# Side-chain swaps in a nanobody against a DUF952 protein

The target was a DUF952-domain-containing protein from Auriculariales: MADTAAQSPRFVYKLLSSAPPEPLQSSKPLVTALDEQDGFMHLSTALQVPKTLARFYSKDEFIWIVKIPFTGAFLEASKWDASSTGELFPHLYGDVAVDQEKDGWSIRKVKRAADEDWFKALDGASWLEF

The starting nanobody, numbered sequentially along its chain, was: QVQLQESGGGSVQAGGSLTLSCAASGYTRGIAATGWFRQAPGKENEGVAAIGGLRSFTTYADSVKGRFTISRDNAKDTVYLRMNSLKPEDTAIYYCASRRYDRSTGEYLFYWGQGTQVTVSS

This is the structural model for those sequences.
């Protein structure tokens, strides 16, 4: 059974294949088709980002990463759910109002060379804080 | 494991009504997208109605539009299909189905109920 304290990072991340609108005024524009199907927004911890990109975005040369402080209303609406292997992933249930600047949300476009490993492309990225 | 269980089937005369239920258990949150399908004897499986997970958009087959209504009660992890103005051609085994993406394997996990018989007599 997972330790809740070990599952409380300072940030979680949303990965998108297209640019979200800015400034963000809610979490709604971040919802993907997969999120709609599953009934929650899929999120990643800093440690999960590179392997998520390598596994599911292996043909993308660029991606948008939304860095989200894991606090306040966003945290209150989030849960940690287990995959088939028992790994815990953060999921947002419902929508959250956002003031992008005041709430400290940031968005970065990350580009790699066509044959570059996503782990390598993100190596040393101080922006991906736990 | 997610399990789906249909109920509410039975026999009714043409023009009657029935409500089918699709109850989910396991780690399903009752908000996953869910579809109803039916199969009449000697016919291919046909999509009847669907309700979205996060944004509860609904869709219907033309043959049932205006007569059937799909809805969801997230507190009970249950999806309903209310069938009004039933016709003999609605006679079929009705199945509910859902799927969930597994972040660890990258595959969809598919869930089907056992089916419930609806028989509409003229």
């Amino acid at each position: 059974m997972a330790d809740t304290a070990a599952q409380s990072p300072r940030f979680v991340y949303k990965l998108l294949s297209s640019a979200p609108p800015e400034p963000l005024q809610s979490s709604k524009p971040l919802v993907t088709a997969l999120d709609e199907q599953d009934g929650f927004m899929h999120l990643s911890t800093a440690l999960q980002v590179p392997k998520t990109l390598a596994r599911f975005y292996s043909k993308d040369e660029f991606i948008w990463i939304v860095k989200i402080p894991f606090t306040g209303a966003f945290l209150e609406a989030s849960k940690w759910d287990a995959s088939s292997t028992g790994e815990l992933f953060p999921h947002l249930y419902g929508d959250v109002a956002v003031d992008q600047e005041k709430d400290g949300w940031s968005i970065r476009k990350v580009k790699r060379a066509a044959d570059e490993d996503w782990f390598k492309a993100l190596d040393g990225a101080s922006w991906l804080e736990f | 494991q997610v399990q789906l269980q249909e109920s509410g089937g039975g026999s009714v005369q043409a023009g009657g009504s029935l409500t089918l239920s699709c109850a989910a258990s396991g780690y399903t949150r009752g908000i996953a997208a869910t579809g109803w399908f039916r199969q009449a004897p000697g016919k291919e499986n046909e999509g009847v109605a669907a309700i979205g997970g996060l944004r509860s958009f609904t869709t219907y087959a033309d043959s049932v539009k205006g007569r059937f209504t799909i809805s969801r009660d997230n507190a009970k992890d249950t999806v309903y299909l209310r069938m009004n103005s039933l016709k003999p051609e609605d006679t079929a085994i009705y199945y509910c189905a859902s799927r969930r993406y597994d972040r660890s394997t990258g595959e969809y996990l598919f869930y089907w109920g056992q089916g419930t018989q609806v028989t509409v007599s003229s």

All structures and outcomes were computed predictions, and none was measured in an experiment.

Variant 1. Once p.Gly30Asp + p.Phe57Thr + p.Arg103Pro was introduced, the nanobody became a weaker predicted binder. These swaps lay in CDR1, CDR2 and CDR3, respectively. Neither the start nor the variant had a reliable placement on the target, so contacts could not explain the difference. The starting sequence remained the working design.

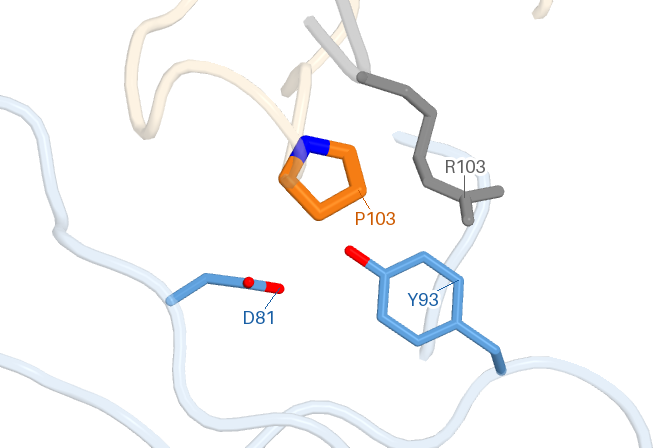
The p.Arg103Pro swap near target Asp81 and Tyr93, with the old binder laid onto the new pose (old side chain gray, new one orange, target residues blue). Here and below, any dashes link polar atoms that lie close in one sampled model; some don't hold up in repeat predictions, and the text doesn't count them.

Variant 2. A first look at p.Gly30Asp + p.Phe57Thr + p.Ser104Ala suggested better predicted binding, and a credible complex emerged. Binder Asp30 rested against target Phe40 and Tyr93, while Thr57 made no lasting contact. In CDR3, Ala104 packed against target Thr85 and hydrogen-bonded through its backbone to target Arg55. Compared with variant 1, gaining Ala104, keeping Arg103 or both could have made the difference. This became the working design.

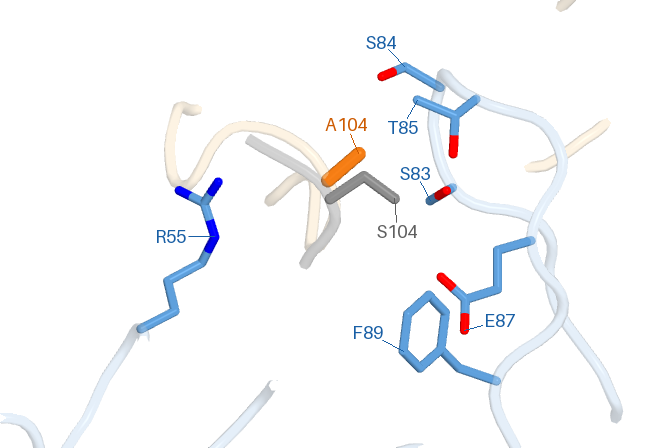
The p.Ser104Ala swap among target Arg55, Ser84, Thr85 and Phe89.

Variant 3. The pair p.Leu54Ile + p.Thr105Val made the nanobody less potent than the working design in the prediction, with no dependable pose. Leu54 had touched target Val31 and Gly39 and shared a backbone hydrogen bond with target Glu36, while Thr105 had bonded through its backbone to target Arg55. Isoleucine branches close to the backbone and valine lacks threonine's hydroxyl, so either might have disturbed its loop. Both were dropped.

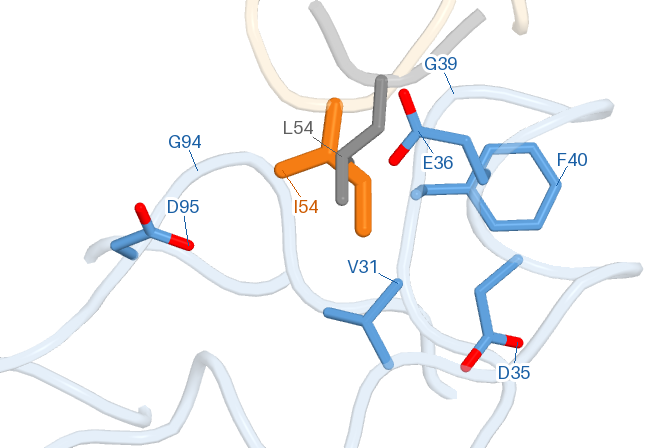
The p.Leu54Ile swap beside target Val31, Glu36 and Gly39.

Variant 4. Predicted engagement by the p.Asp30Val + p.Arg103Leu variant waned sharply, and it was discarded. Arg103 had hydrogen-bonded to the target's Ser44, Thr52 and Leu43 backbone while lying against Phe89. Leucine's side chain cannot donate such bonds, which plausibly explained why the model no longer settled on a complex. Replacing Asp30, next to target Phe40 and Tyr93, may also have contributed.

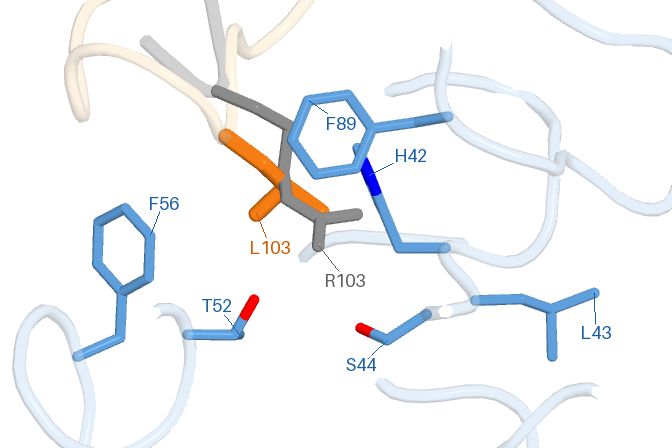
The p.Arg103Leu swap among target Leu43, Ser44, Thr52 and Phe89.

Variant 5. For the p.Arg100Trp variant, predicted binding strength shrank greatly, and no trustworthy pose remained. This CDR3 arginine had only grazed target Asp81 and His91, so its direct contacts hardly explained the loss. A rigid indole may have fitted poorly, or the positive charge may have mattered near the aspartate. Arg100 stayed.

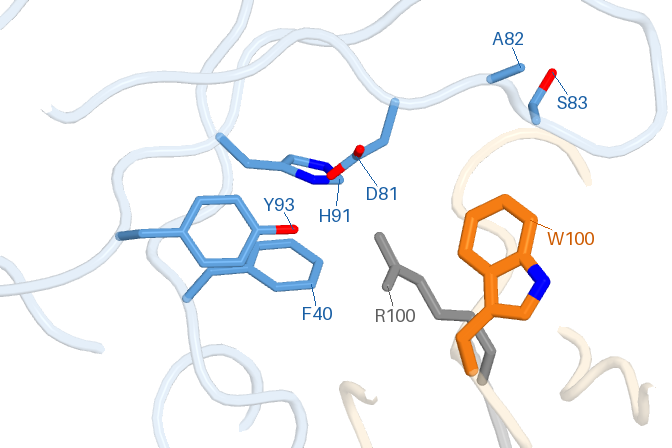
The p.Arg100Trp swap near target Asp81 and His91.

Variant 6. Once p.Asp102Phe was introduced, the nanobody became a much weaker predicted binder and could not be placed reliably. Asp102 in CDR3 had nestled against target Ser84, hydrogen-bonding to both its side chain and its backbone. Phenylalanine offered bulk without hydrogen-bond acceptors, apparently a poor match for this polar loop. The swap was rejected.

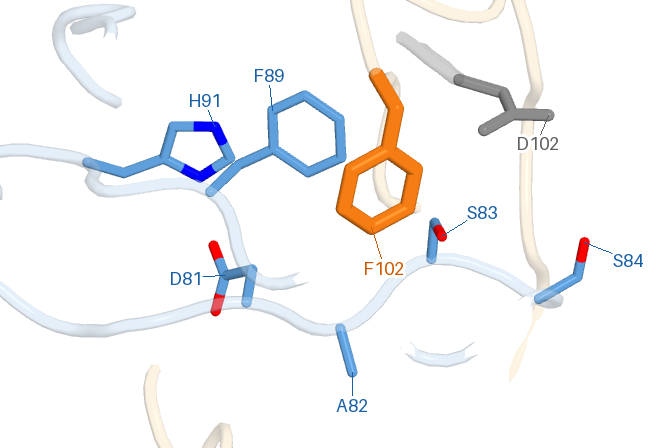
The p.Asp102Phe swap beside target Ser83, Ser84 and Phe89.

Variant 7. On a quick pass, p.Tyr27His + p.Ala32Trp + p.Leu54Asn seemed to hurt predicted binding badly, leaving the pose unresolved. In CDR1, Tyr27 had lain against target Ala82 and Ser83, and Ala32 against target Asp38. Tryptophan may have crowded a space suited to a methyl group, and asparagine put a polar amide where Leu54 had met target Val31. The effects could not be separated, and none was kept.

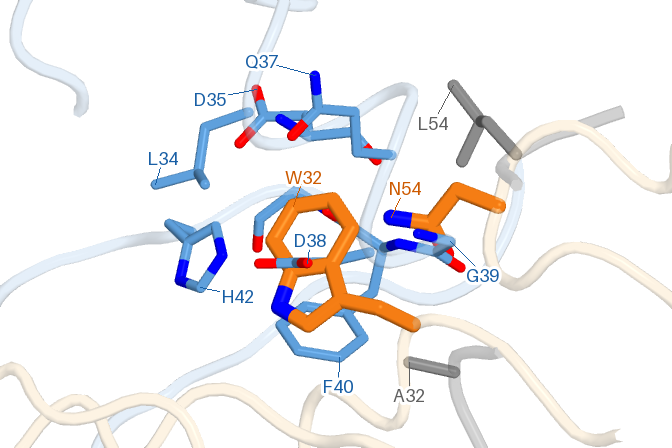
The p.Leu54Asn + p.Ala32Trp swaps near target Asp35, Asp38 and Gly39, with the variant laid onto the earlier design's pose.

Variant 8. The pair p.Leu54Met + p.Tyr101Phe rendered the nanobody more potent in the prediction and became the working design. Met54 preserved leucine's contacts and backbone bond, and added packing against target Asp35, Glu36 and Phe40, perhaps because an unbranched chain followed the surface more closely. Phe101 met target Leu34 and Phe56 just as tyrosine had, suggesting that the hydroxyl was dispensable. Binder Asp30 lost touch with target Tyr93. Neither swap was tested alone.

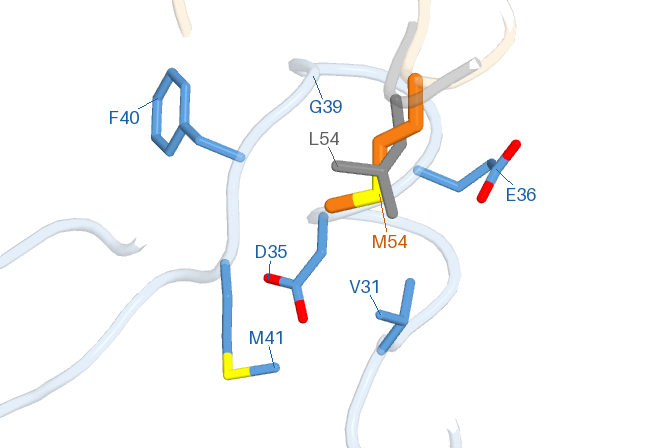
The p.Leu54Met swap against target Val31, Asp35, Glu36, Gly39 and Phe40.

Variant 9. Engagement by the p.Arg55Leu + p.Thr105Ser variant was predicted to fall steeply, with no convincing complex. The binder's Arg55, in CDR2, had formed a salt bridge with target Glu36, which leucine could not replace. Thr105 had by now only brushed the target's own Arg55 and Ser84, so the lost charge pair was the likelier cause, though unproven. Both swaps were discarded.

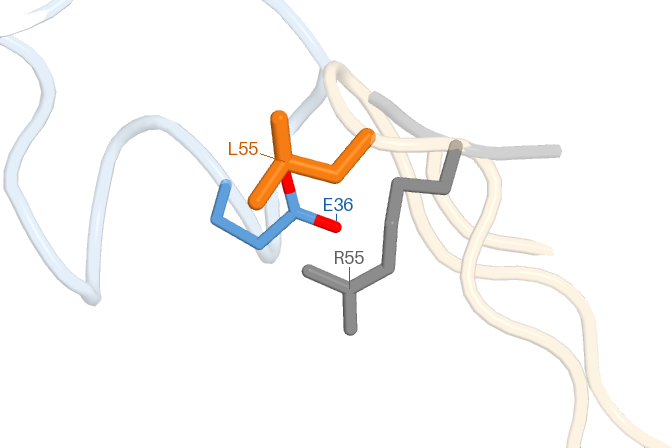
The p.Arg55Leu swap opposite target Glu36.

Variant 10. For the p.Phe101Trp + p.Gly106Ser variant, computed binding strength dropped heavily and the placement became uncertain. The patch formed by target Leu34 and Phe56 had accepted tyrosine and phenylalanine, but a fused double ring may have been too wide. Gly106 had scarcely reached target Arg55 and Phe56, although its flexibility might have helped CDR3 turn. The working design stood.

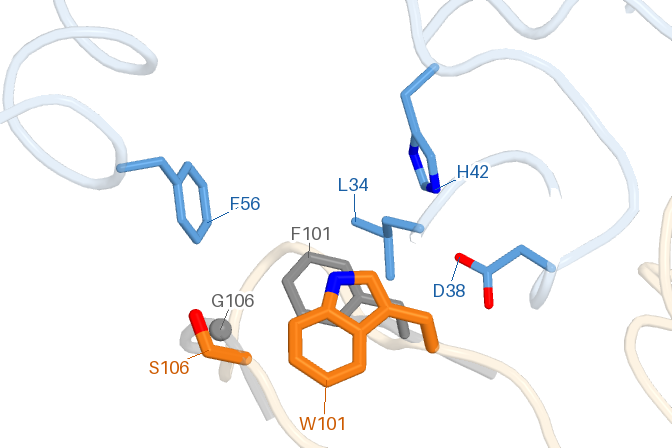
The p.Phe101Trp + p.Gly106Ser swaps near target Leu34, His42 and Phe56.

Variant 11. With p.Arg99Ile introduced, the nanobody became a far weaker predicted binder, without a reliable pose. Arg99 had simply leaned against target Gln37, a modest contact for so large an effect. Its long, charged chain may also have supported the shape of CDR3, and it was retained.

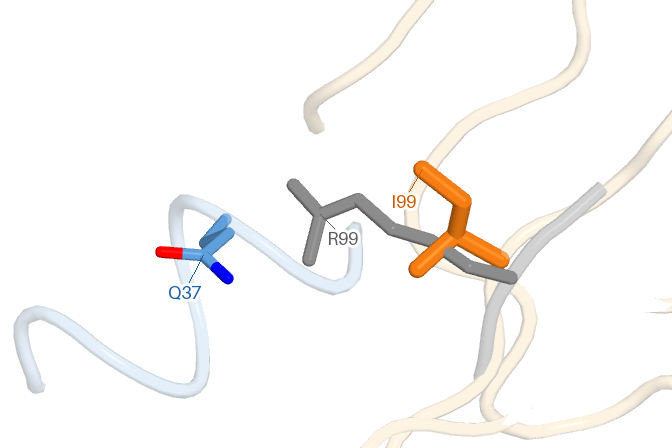
The p.Arg99Ile swap near target Gln37, with the variant laid onto the earlier design's pose.

Variant 12. A first look at p.Tyr27Asn + p.Arg100Tyr + p.Leu109Ile pointed to much poorer predicted binding and no settled complex. In the working design, Arg100 now lay against target Phe40 and formed a salt bridge with target Asp81. Tyrosine, like tryptophan earlier, removed that charge. However, the Tyr27 ring also left target Ala82, and Leu109 had skimmed target Ser84, so the cause remained uncertain. All were dropped.

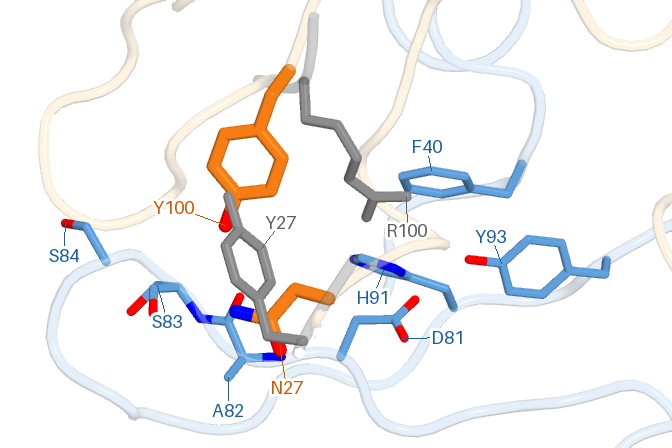
The p.Arg100Tyr + p.Tyr27Asn swaps near target Phe40, Asp81 and Ala82, with the variant laid onto the earlier design's pose.

Variant 13. The reversions p.Asp30Gly + p.Met54Leu + p.Thr57Phe left the nanobody less potent in the prediction, although it kept a pose. Positions 30 and 57 had no stable target contact before or after, whereas Leu54 gave up methionine's packing against target Asp35 and Phe40. That loss may have outweighed new contacts from binder Arg29, Ala33 and Arg55 to target Tyr93, Gln37 and Glu36, respectively. The reversions were not adopted.

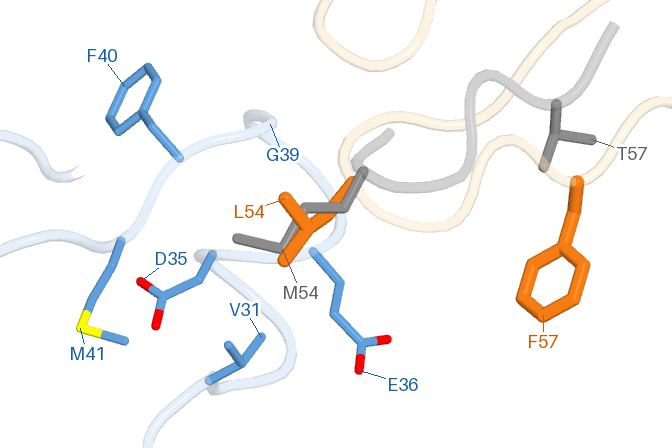
The p.Met54Leu + p.Thr57Phe swaps, with target Val31, Asp35, Glu36 and Phe40.

Variant 14. Predicted engagement by the p.Asp102Ser + p.Ala104Gln variant waned greatly, and the pose became unreliable. Serine was polar but shorter than aspartate and uncharged, so it may have failed to reproduce the bonds to target Ser84. Glutamine may have been too long where Ala104 had sat against target Thr85 and bonded to target Arg55. Neither was carried forward.

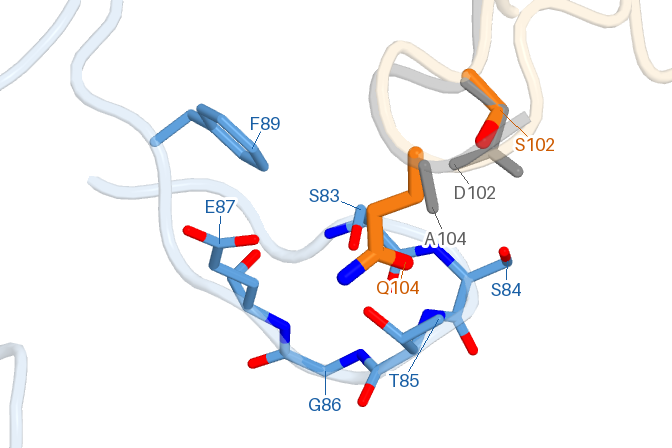
The p.Ala104Gln + p.Asp102Ser swaps near target Ser84 and Thr85, with the variant laid onto the earlier design's pose.

Variant 15. For the p.Arg103Pro variant, predicted binding strength shrank drastically, and no credible complex was found. Proline could neither bond to target Leu43, Ser44 and Thr52 nor stretch along Phe89, and it restricted the backbone. This lone swap supported the importance of Arg103 suggested by variant 4, and the arginine stayed.

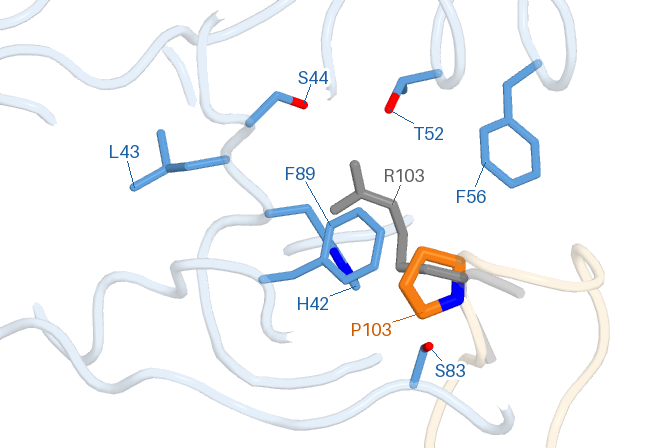
The p.Arg103Pro swap among target Leu43, Ser44, Thr52 and Phe89.

Variant 16. Once p.Arg29Gly + p.Tyr108Ile was introduced, the nanobody became a much weaker predicted binder with no clear placement. Arg29 in CDR1 had formed a salt bridge with target Asp81, and Tyr108 in CDR3 had hydrogen-bonded to target Gln37 and Asp38. Both polar groups were removed, and either loss might have sufficed. The pair was rejected.

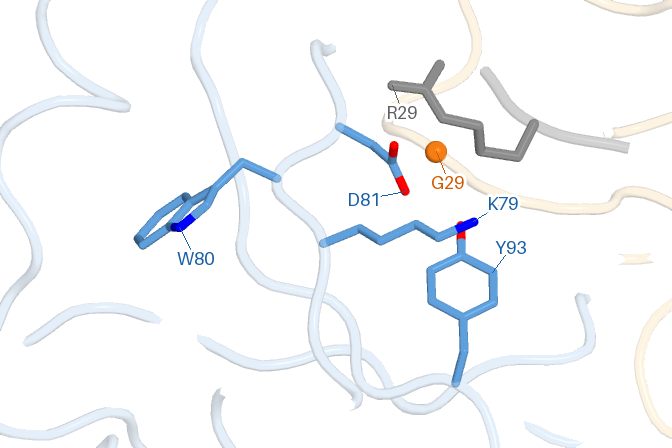
The p.Arg29Gly swap near target Lys79, Trp80 and Asp81, with the variant laid onto the earlier design's pose.

Variant 17. On a quick pass, p.Gly53Thr + p.Gly106Asp + p.Tyr108Val seemed to hurt predicted binding severely, and the pose was lost. Valine, like isoleucine, lacked the Tyr108 hydroxyl. Gly53 had lightly touched target Glu36, Gln37 and Gly39, and Gly106 target Arg55 and Phe56, so added side chains could also have caused crowding or strain. None was kept.

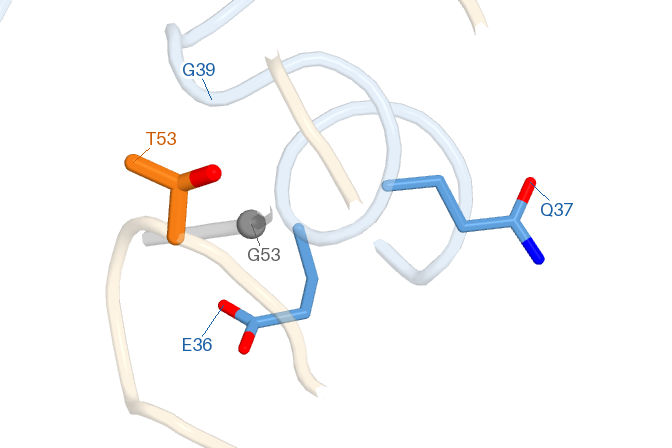
The p.Gly53Thr swap beside target Glu36, Gln37 and Gly39.

Variant 18. The swap p.Ile31Phe rendered the nanobody far more potent in the prediction and became the working design. This CDR1 position only grazed target Asp38 with either side chain. Elsewhere, binder Arg29 gained packing against target Lys79, while Ala104 lost its contact with target Thr85. These shifts did not account for so large a gain, though the ring might have steadied CDR1.

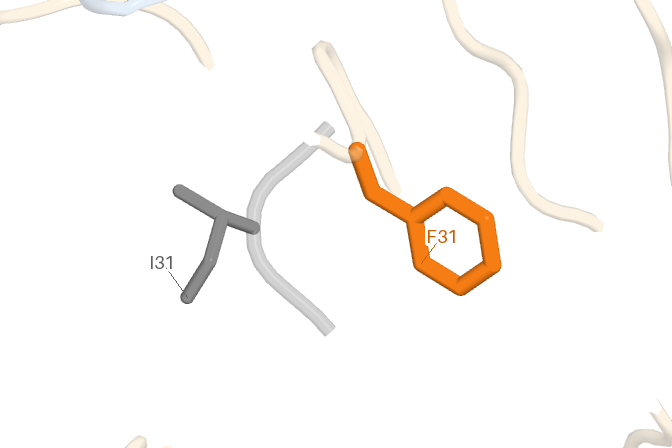
The p.Ile31Phe swap, with the old binder laid onto the new pose and no target residue close enough to be drawn.

Variant 18 was the best design overall, with a confidently modelled interface and far better predicted binding than the start. It carried p.Gly30Asp + p.Ile31Phe + p.Leu54Met + p.Phe57Thr + p.Tyr101Phe + p.Ser104Ala.

Its sequence was: QVQLQESGGGSVQAGGSLTLSCAASGYTRDFAATGWFRQAPGKENEGVAAIGGMRSTTTYADSVKGRFTISRDNAKDTVYLRMNSLKPEDTAIYYCASRRFDRATGEYLFYWGQGTQVTVSS

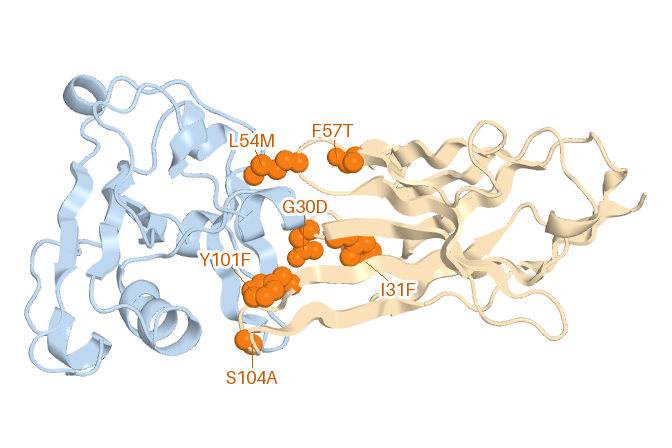
The whole final complex, with the target pale blue, the binder pale orange and side chains that differ from the start as orange spheres.

The predictions favored a largely polar CDR3 grip on this target. Arg103 supplied long-reaching donors for target Leu43, Ser44 and Thr52, Asp102 supplied acceptors for target Ser84, and Tyr108 bonded to target Gln37 and Asp38. Positive side chains suited the target's acids, with binder Arg29 facing Asp81, which Tyr27 also bonded, and binder Arg55 facing Glu36. Binder Asp30 ended up close to the like charge of target Asp81 and was never shown to help on its own.

The favored nonpolar contacts were moderate in size: flexible Met54 along the target surface from Val31 to Phe40, a single ring at 101 against target Leu34 and Phe56, and small alanines at 32 and 104. Phe31 was strongly favored despite hardly meeting the target. The clearest things to avoid, each tested alone, were isoleucine at 99, tryptophan at 100, phenylalanine at 102 and proline at 103. Combined swaps argued more tentatively against enlarging Ala32, Gly53, Phe101, Ala104 or Gly106, and against stripping the polar groups from the binder's Arg29, Arg55 or Tyr108.